# Designing a minibinder for ErpA

The target is the iron-sulfur cluster insertion protein ErpA from a Deltaproteobacteria bacterium.

Target sequence: MSLMTVTESAAQQIKRLLDQEGKTETHALRMKVVGGGCSGLQYQLAFDDRRRDEDSELESNGVRVLVDEKSALYLVGTTLDYVDTLMESGFKIQNPNAKSTCGCGQSFGA

Starting binder: QEEKYLSEKERARIIGRIIYKMYLRNGGNFDKFYKKFKKTFYEEPPEPGLPLSEEQRKIMEKILELIRKKKLKKLLQ

Predicted structure:
């Protein structure tokens, strides 16, 4: 049982981005929660090749995810999804523990 | 499209594992661990405290009490 889920749609997009940057074999998705944003939370997505002792590591739909211990408590039960519609495309985080959900800030290639 | 929700029991176990790992990383010393935990979540945050649901806050407080009394390890199995 993992702390969060990455949908198949999000996983495919993450794998595409990793491949485009040549990072597929060396990097995982790092997710971080910080204060800010419209709900008081902001989600940061990046690729990171370092795993630290305080990190929680999980795998969902073939994507390795790293989360620091502080962020892990805020991400329990969340789902990372990717939406690609005629009007918009982007990652979306569904968090049943928050009163509202905003689009995430994201930074890849870091 | 299936939405994945954790049961209350599953959520509590995951949260307990995260917090217990933090406790163990601080040498299994409740005072040292709790000082860091309070600083991270209750005191002097570099940004406003991150909101948690009332349910998650209750789970965290129960887990902290169990760790202090050294009763949590059994529940994480």
């Amino acid at each position: 049982m993992s702390l969060m889920t990455v949908t198949e749609s999000a996983a495919q997009q993450i794998k595409r981005l990793l491949d485009q940057e040549g990072k597929t074999e060396t990097h995982a998705l790092r997710m971080k929660v910080v204060g800010g944003g419209c709900s008081g939370l902001q989600y940061q997505l990046a690729f990171d090749d370092r795993r630290r002792d305080e990190d929680s590591e999980l795998e969902s739909n073939g994507v390795r995810v790293l989360v620091d211990e502080k962020s892990a408590l805020y991400l329990v039960g969340t789902t990372l999804d990717y939406v690609d519609t005629l009007m918009e495309s982007g990652f979306k985080i569904q968090n049943p523990n928050a009163k509202s959900t905003c689009g995430c800030g994201q930074s890849f290639g870091a | 499209q299936e939405e994945k929700y954790l049961s209350e029991k599953e959520r509590a176990r995951i949260i307990g594992r995260i917090i217990y790992k933090m406790y163990l990383r601080n040498g299994g010393n409740f005072d040292k661990f709790y000082k860091k935990f309070k600083k991270t979540f209750y005191e002097e945050p570099p940004e406003p405290g991150l909101p948690l649901s009332e349910e998650q806050r209750k789970i965290m407080e129960k887990i902290l009490e169990l760790i202090r009394k050294k009763k949590l390890k059994k529940l994480l199995q």

All structures and binding effects described here are computed predictions rather than experimental measurements.

1. What do the binder mutations E2K and K21R do to the starting design? Prediction: Computed binding is essentially unchanged, so the start remains the current lead. Loop position 2 has no lasting contact either way. In helix 1, Arg21 keeps lysine's positive charge and its hydrogen bond to the backbone of target Asp55. It adds a bond to target Ser56 but still sits near the like-charged target Arg51.

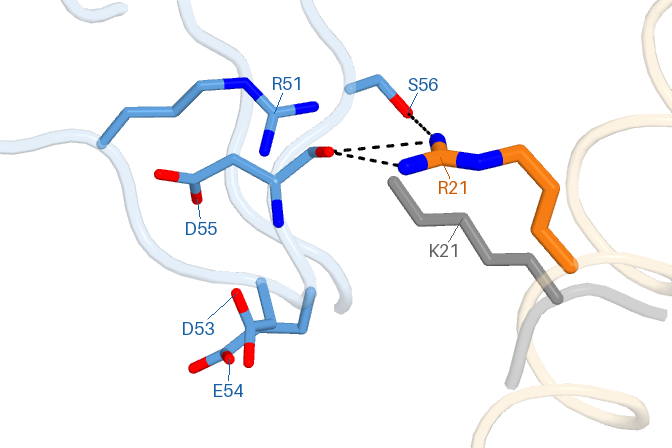
K21R beside target Arg51, Asp55 and Ser56, with the old side chain gray, the new one orange and target residues blue. In every panel, a dashed line is a polar contact in that particular model; the discussion ignores those that don't recur across predictions.

2. How does the current lead respond to E10I and R25D in helix 1? Prediction: The pair is predicted to destabilize the complex greatly and is dropped. Glu10 rests on target Met1, while Arg25 forms a salt bridge with target Glu69 and contacts target Asp53 and Glu54. The mutant cannot be placed reliably, but an aspartate could be repelled by this acidic patch.

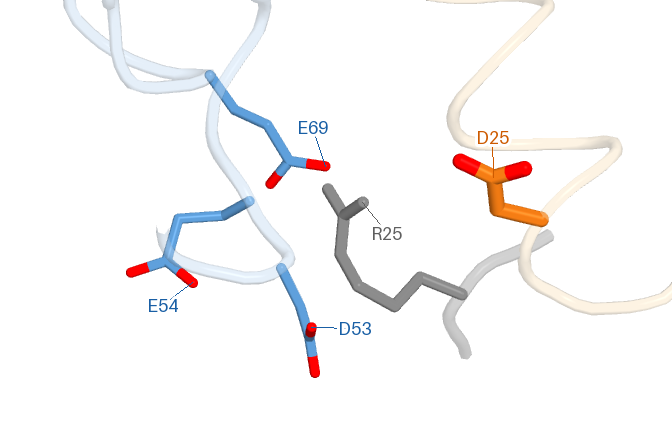
R25D with target Asp53, Glu54 and Glu69.

3. What follows from R25Y with the loop mutation P51Y? Prediction: Computed binding goes down, and neither is kept. Bulky rings replace the charge that pairs with target Glu69 and the proline lying against target Leu41. The pose is too uncertain to show which matters.

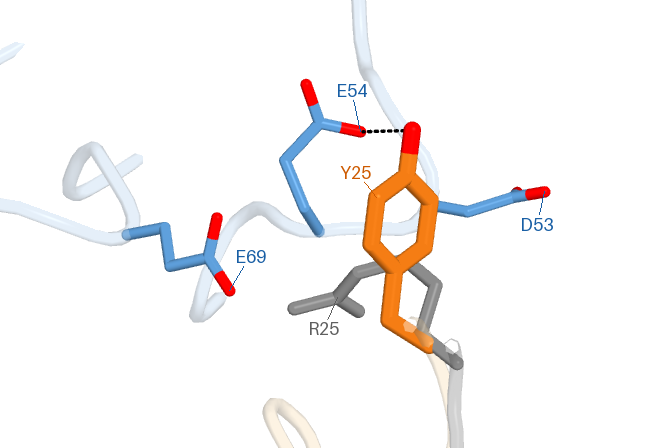
R25Y with target Asp53, Glu54 and Glu69.

4. And R25T with P51N? Prediction: There is no clear gain or loss, and the current lead stands. Both small polar residues lose touch with the target, while binder Ile18 gains target Leu3 and binder Lys21 gains target Asp53 and Glu54. These contacts may compensate, so the Arg25 salt bridge appears dispensable here.

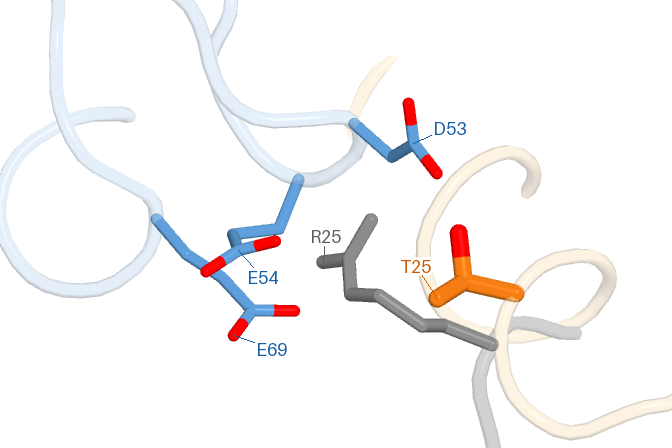
R25T with target Asp53, Glu54 and Glu69.

5. What happens with P46E and E47I, in the loop after helix 2? Prediction: They are predicted to strengthen binding, and this design becomes the current lead. Neither original residue holds a steady contact. Glu46 now forms a salt bridge with target Lys70, and Ile47 packs against the target strand at Val33 and Val34. Matching charge to charge and hydrophobic to hydrophobic plausibly explains the shared gain.

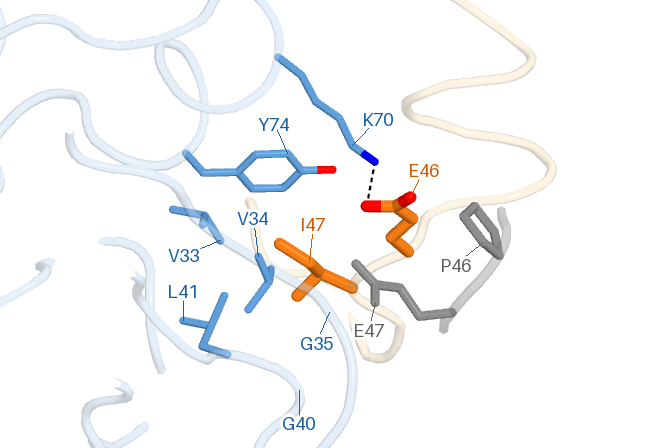
P46E and E47I near target Val33, Val34 and Lys70, with the old binder laid onto the new pose.

6. What is the effect of M22H and R25N in helix 1? Prediction: This is a large predicted loss, and both are discarded. Met22 lies against target Glu69 and Leu73, and Arg25 pairs with target Glu54 and Glu69. No dependable pose emerges. Since an earlier design tolerates losing Arg25, the polar ring at 22 is a reasonable suspect.

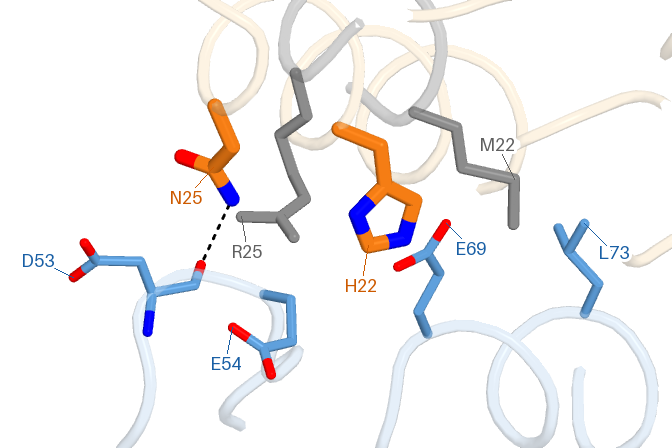
M22H and R25N with target Asp53, Glu54, Glu69 and Leu73.

7. How do I14A and K21Q, also in helix 1, fare? Prediction: The design is less likely to bind, by the model, and is set aside. Ile14 covers target Met1, Leu3 and Val76, whereas alanine only grazes Val76. Gln21 loses lysine's hydrogen bonds to the backbone of target Asp53 and Asp55. Either could contribute.

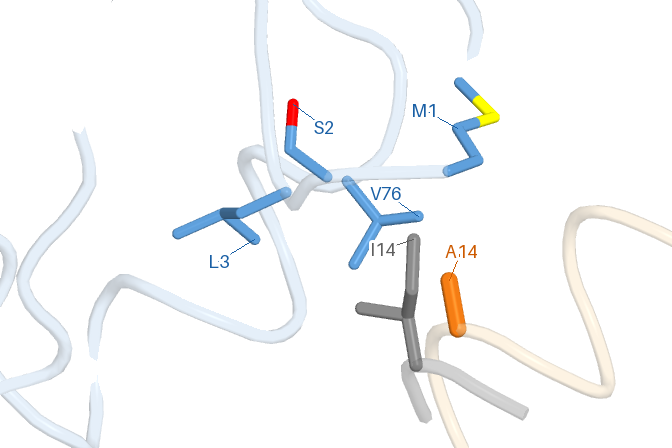
I14A with target Met1, Ser2, Leu3 and Val76.

8. What about M22F in helix 1 with P45L in the loop? Prediction: They are predicted to weaken binding and are not retained. Phe22 still meets target Glu69 but lacks methionine's contact with target Leu73. Unlike proline, Leu45 reaches target Val34, Lys70 and Tyr74. However, binder Glu46 loses its salt bridge and binder Ile47 leaves the target valines, suggesting that one contact displaces others.

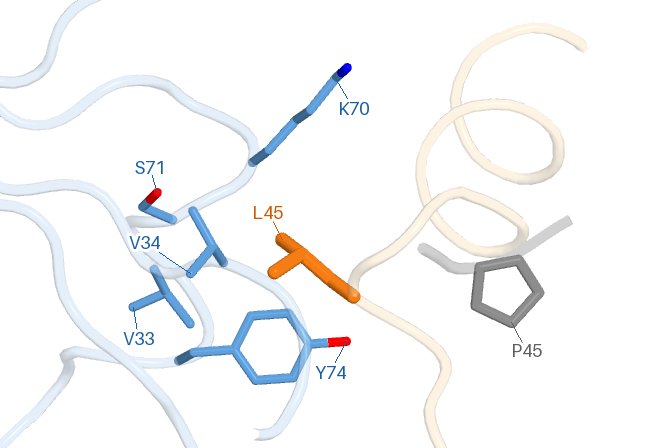
P45L near target Val34, Lys70 and Tyr74, with the old binder laid onto the new pose.

9. What do I15L and K21Y do in helix 1? Prediction: Computed binding falls sharply, so the current lead stays. Leucine reshapes the side chain facing target Val76, and tyrosine removes the charge facing the target's acidic loop. With no trustworthy pose, their effects cannot be separated.

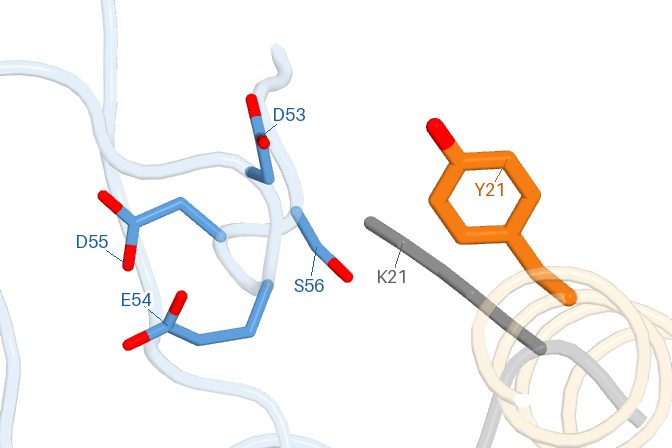
K21Y with target Asp53, Glu54, Asp55 and Ser56.

10. What results from I15R and M22G in the same helix? Prediction: The complex is predicted to be strongly destabilized, and both are rejected. Arg15 keeps the contact with target Val76 and adds hydrogen bonds to target Asn97 and the Leu73 backbone. But Gly22 gives up nearly all of methionine's packing, and the polar bonds of binder Lys21 and Glu46 disappear. Glycine may also loosen the helix.

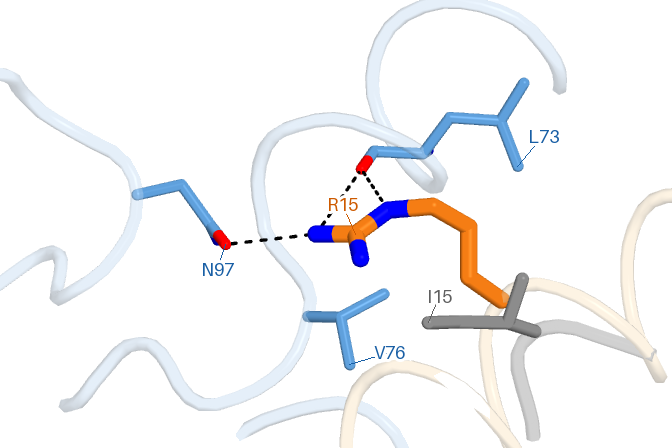
I15R with target Leu73, Val76 and Asn97.

11. What comes of the loop mutations L6A and L50E? Prediction: Computed binding holds about level, and the current lead is unchanged. Neither position steadily touches the target before or after, which probably explains the tolerance.

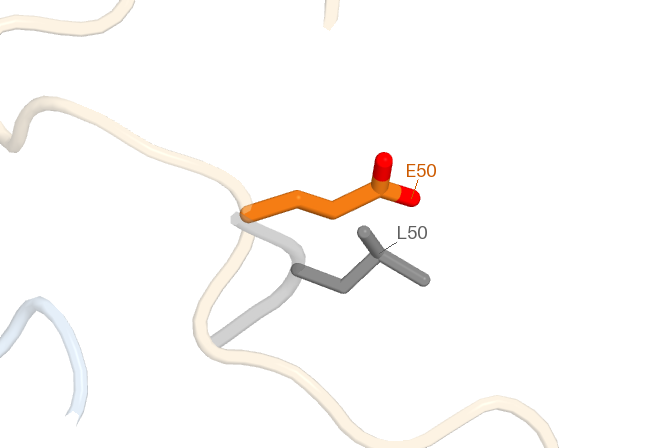
L50E, with no target residue close enough to be drawn.

12. How does helix 1 take I19V and K21A? Prediction: The design is far less likely to bind, by the model, and goes no further. Valine shortens the side chain resting on target Leu73, and alanine cannot make lysine's hydrogen bonds. Both losses are plausible causes, though the pose is unresolved.

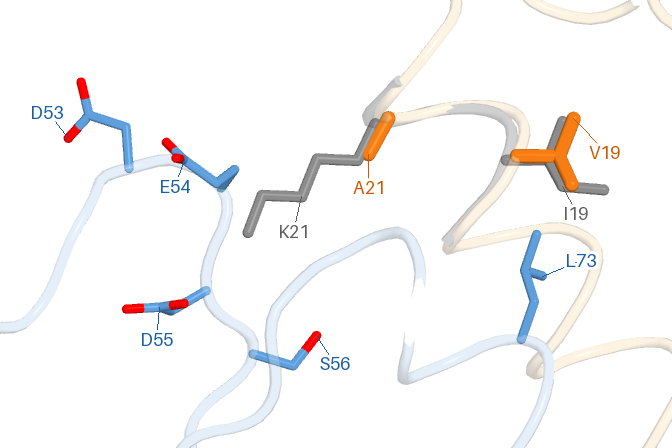
I19V and K21A with target Asp53, Glu54, Asp55 and Leu73.

13. What happens with K21T in helix 1 and I47T in the loop? Prediction: The result is a predicted loss, and neither carries forward. Thr21 no longer engages the target's acidic loop. Thr47 leaves target Val33 and Val34 and merely brushes target Gly35, Lys70 and Tyr74. Threonine seems too short for the first site and too small or polar for the second.

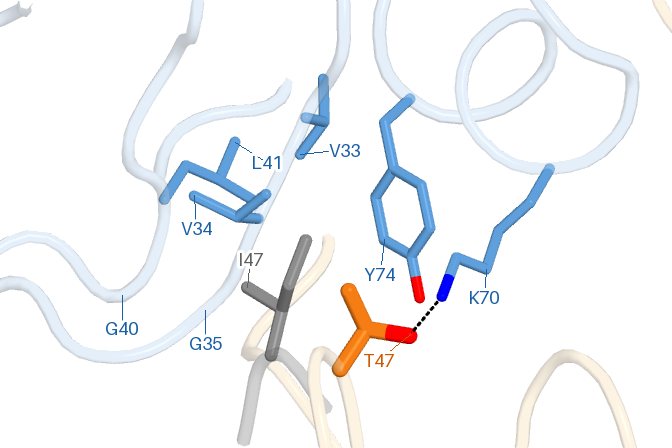
I47T near target Val33, Val34, Gly35, Lys70 and Tyr74.

14. What about K4S in the N-terminal loop with Q56N in helix 3? Prediction: The pair is predicted to stabilize the complex, giving a new current lead. Ser4 touches target Pro96, where lysine has no stable contact. Asn56 keeps glutamine's hydrogen bond to target Asn97 but loses the one to the target Leu73 backbone, and binder Arg11 leaves target Val76. These contacts do not readily explain the gain.

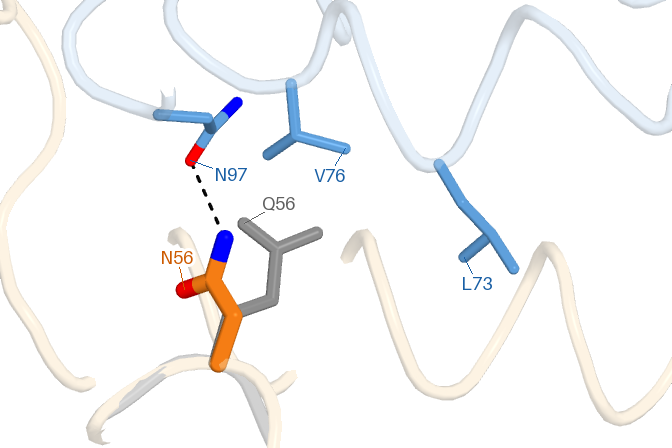
Q56N with target Leu73, Val76 and Asn97.

15. What do the loop mutations E3Y and P51L bring? Prediction: Computed binding goes down, and both are left out. Tyr3 reaches target Thr79, which glutamate does not, while position 51 makes no steady contact either way. The contacts leave the loss unexplained.

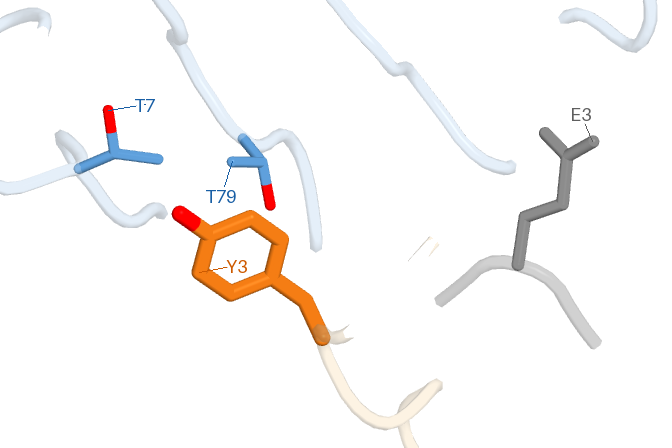
E3Y near target Thr7 and Thr79, with the old binder laid onto the new pose.

16. What is the effect of E2K and G49V, both in loops? Prediction: Computed binding goes up, and the design becomes the current lead. Position 2 still makes no lasting contact. Gly49 only skims target Tyr74, whereas Val49 hydrogen-bonds to it through the backbone and packs against target Leu41. Binder Pro51 gains target Leu73, Leu52 shifts from target Tyr74 to Val76, and Ser53 bonds to target Asn97. Valine probably helps seat the loop, although it is never tested alone.

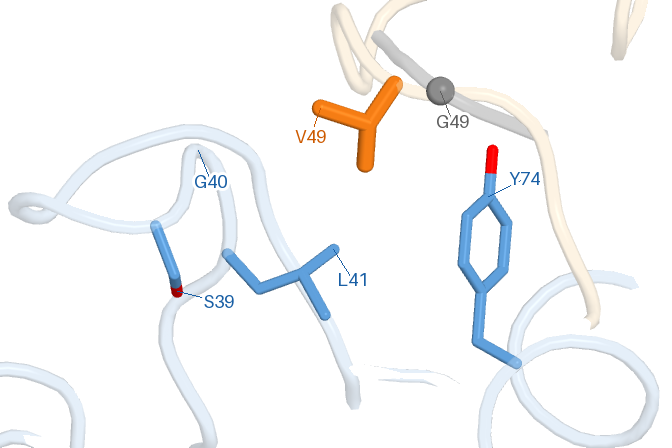
G49V with target Ser39, Gly40, Leu41 and Tyr74.

The best design carries E2K, K4S, P46E, E47I, G49V and Q56N, a large predicted gain over the start.

Final binder: QKESYLSEKERARIIGRIIYKMYLRNGGNFDKFYKKFKKTFYEEPEIPVLPLSEENRKIMEKILELIRKKKLKKLLQ

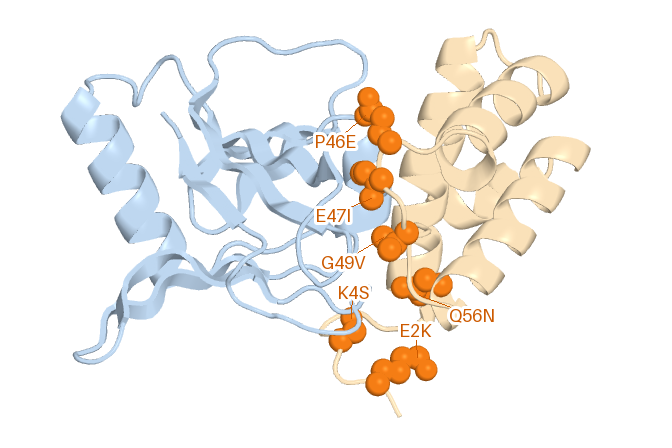
The whole final complex, with the target pale blue, the binder pale orange and side chains that differ from the start as orange spheres.

Against this target, the predictions favor a hydrophobic core. Binder Ile14, Ile15, Ile18 and Ile19 cover target Leu3, Ala72, Leu73 and Val76, while binder Phe37 and Phe41 also meet Leu73. Met22 outperforms every replacement tried. The binder loop does best with branched hydrophobic residues at 47 and 49, facing target Val33, Val34, Leu41 and Tyr74.

Around that core, the model favors lysine or arginine at binder position 21 beside target Asp53 to Asp55, glutamate at 46 opposite target Lys70, and asparagine at 56 near target Asn97. Arg25 suits target Glu69, though one design manages with threonine.

The predictions argue against shrinking the core residues, removing the charge at 21, placing an acid at 25, or adding bulk at 45 or 51. Because the mutations come in pairs, each of these preferences remains an inference.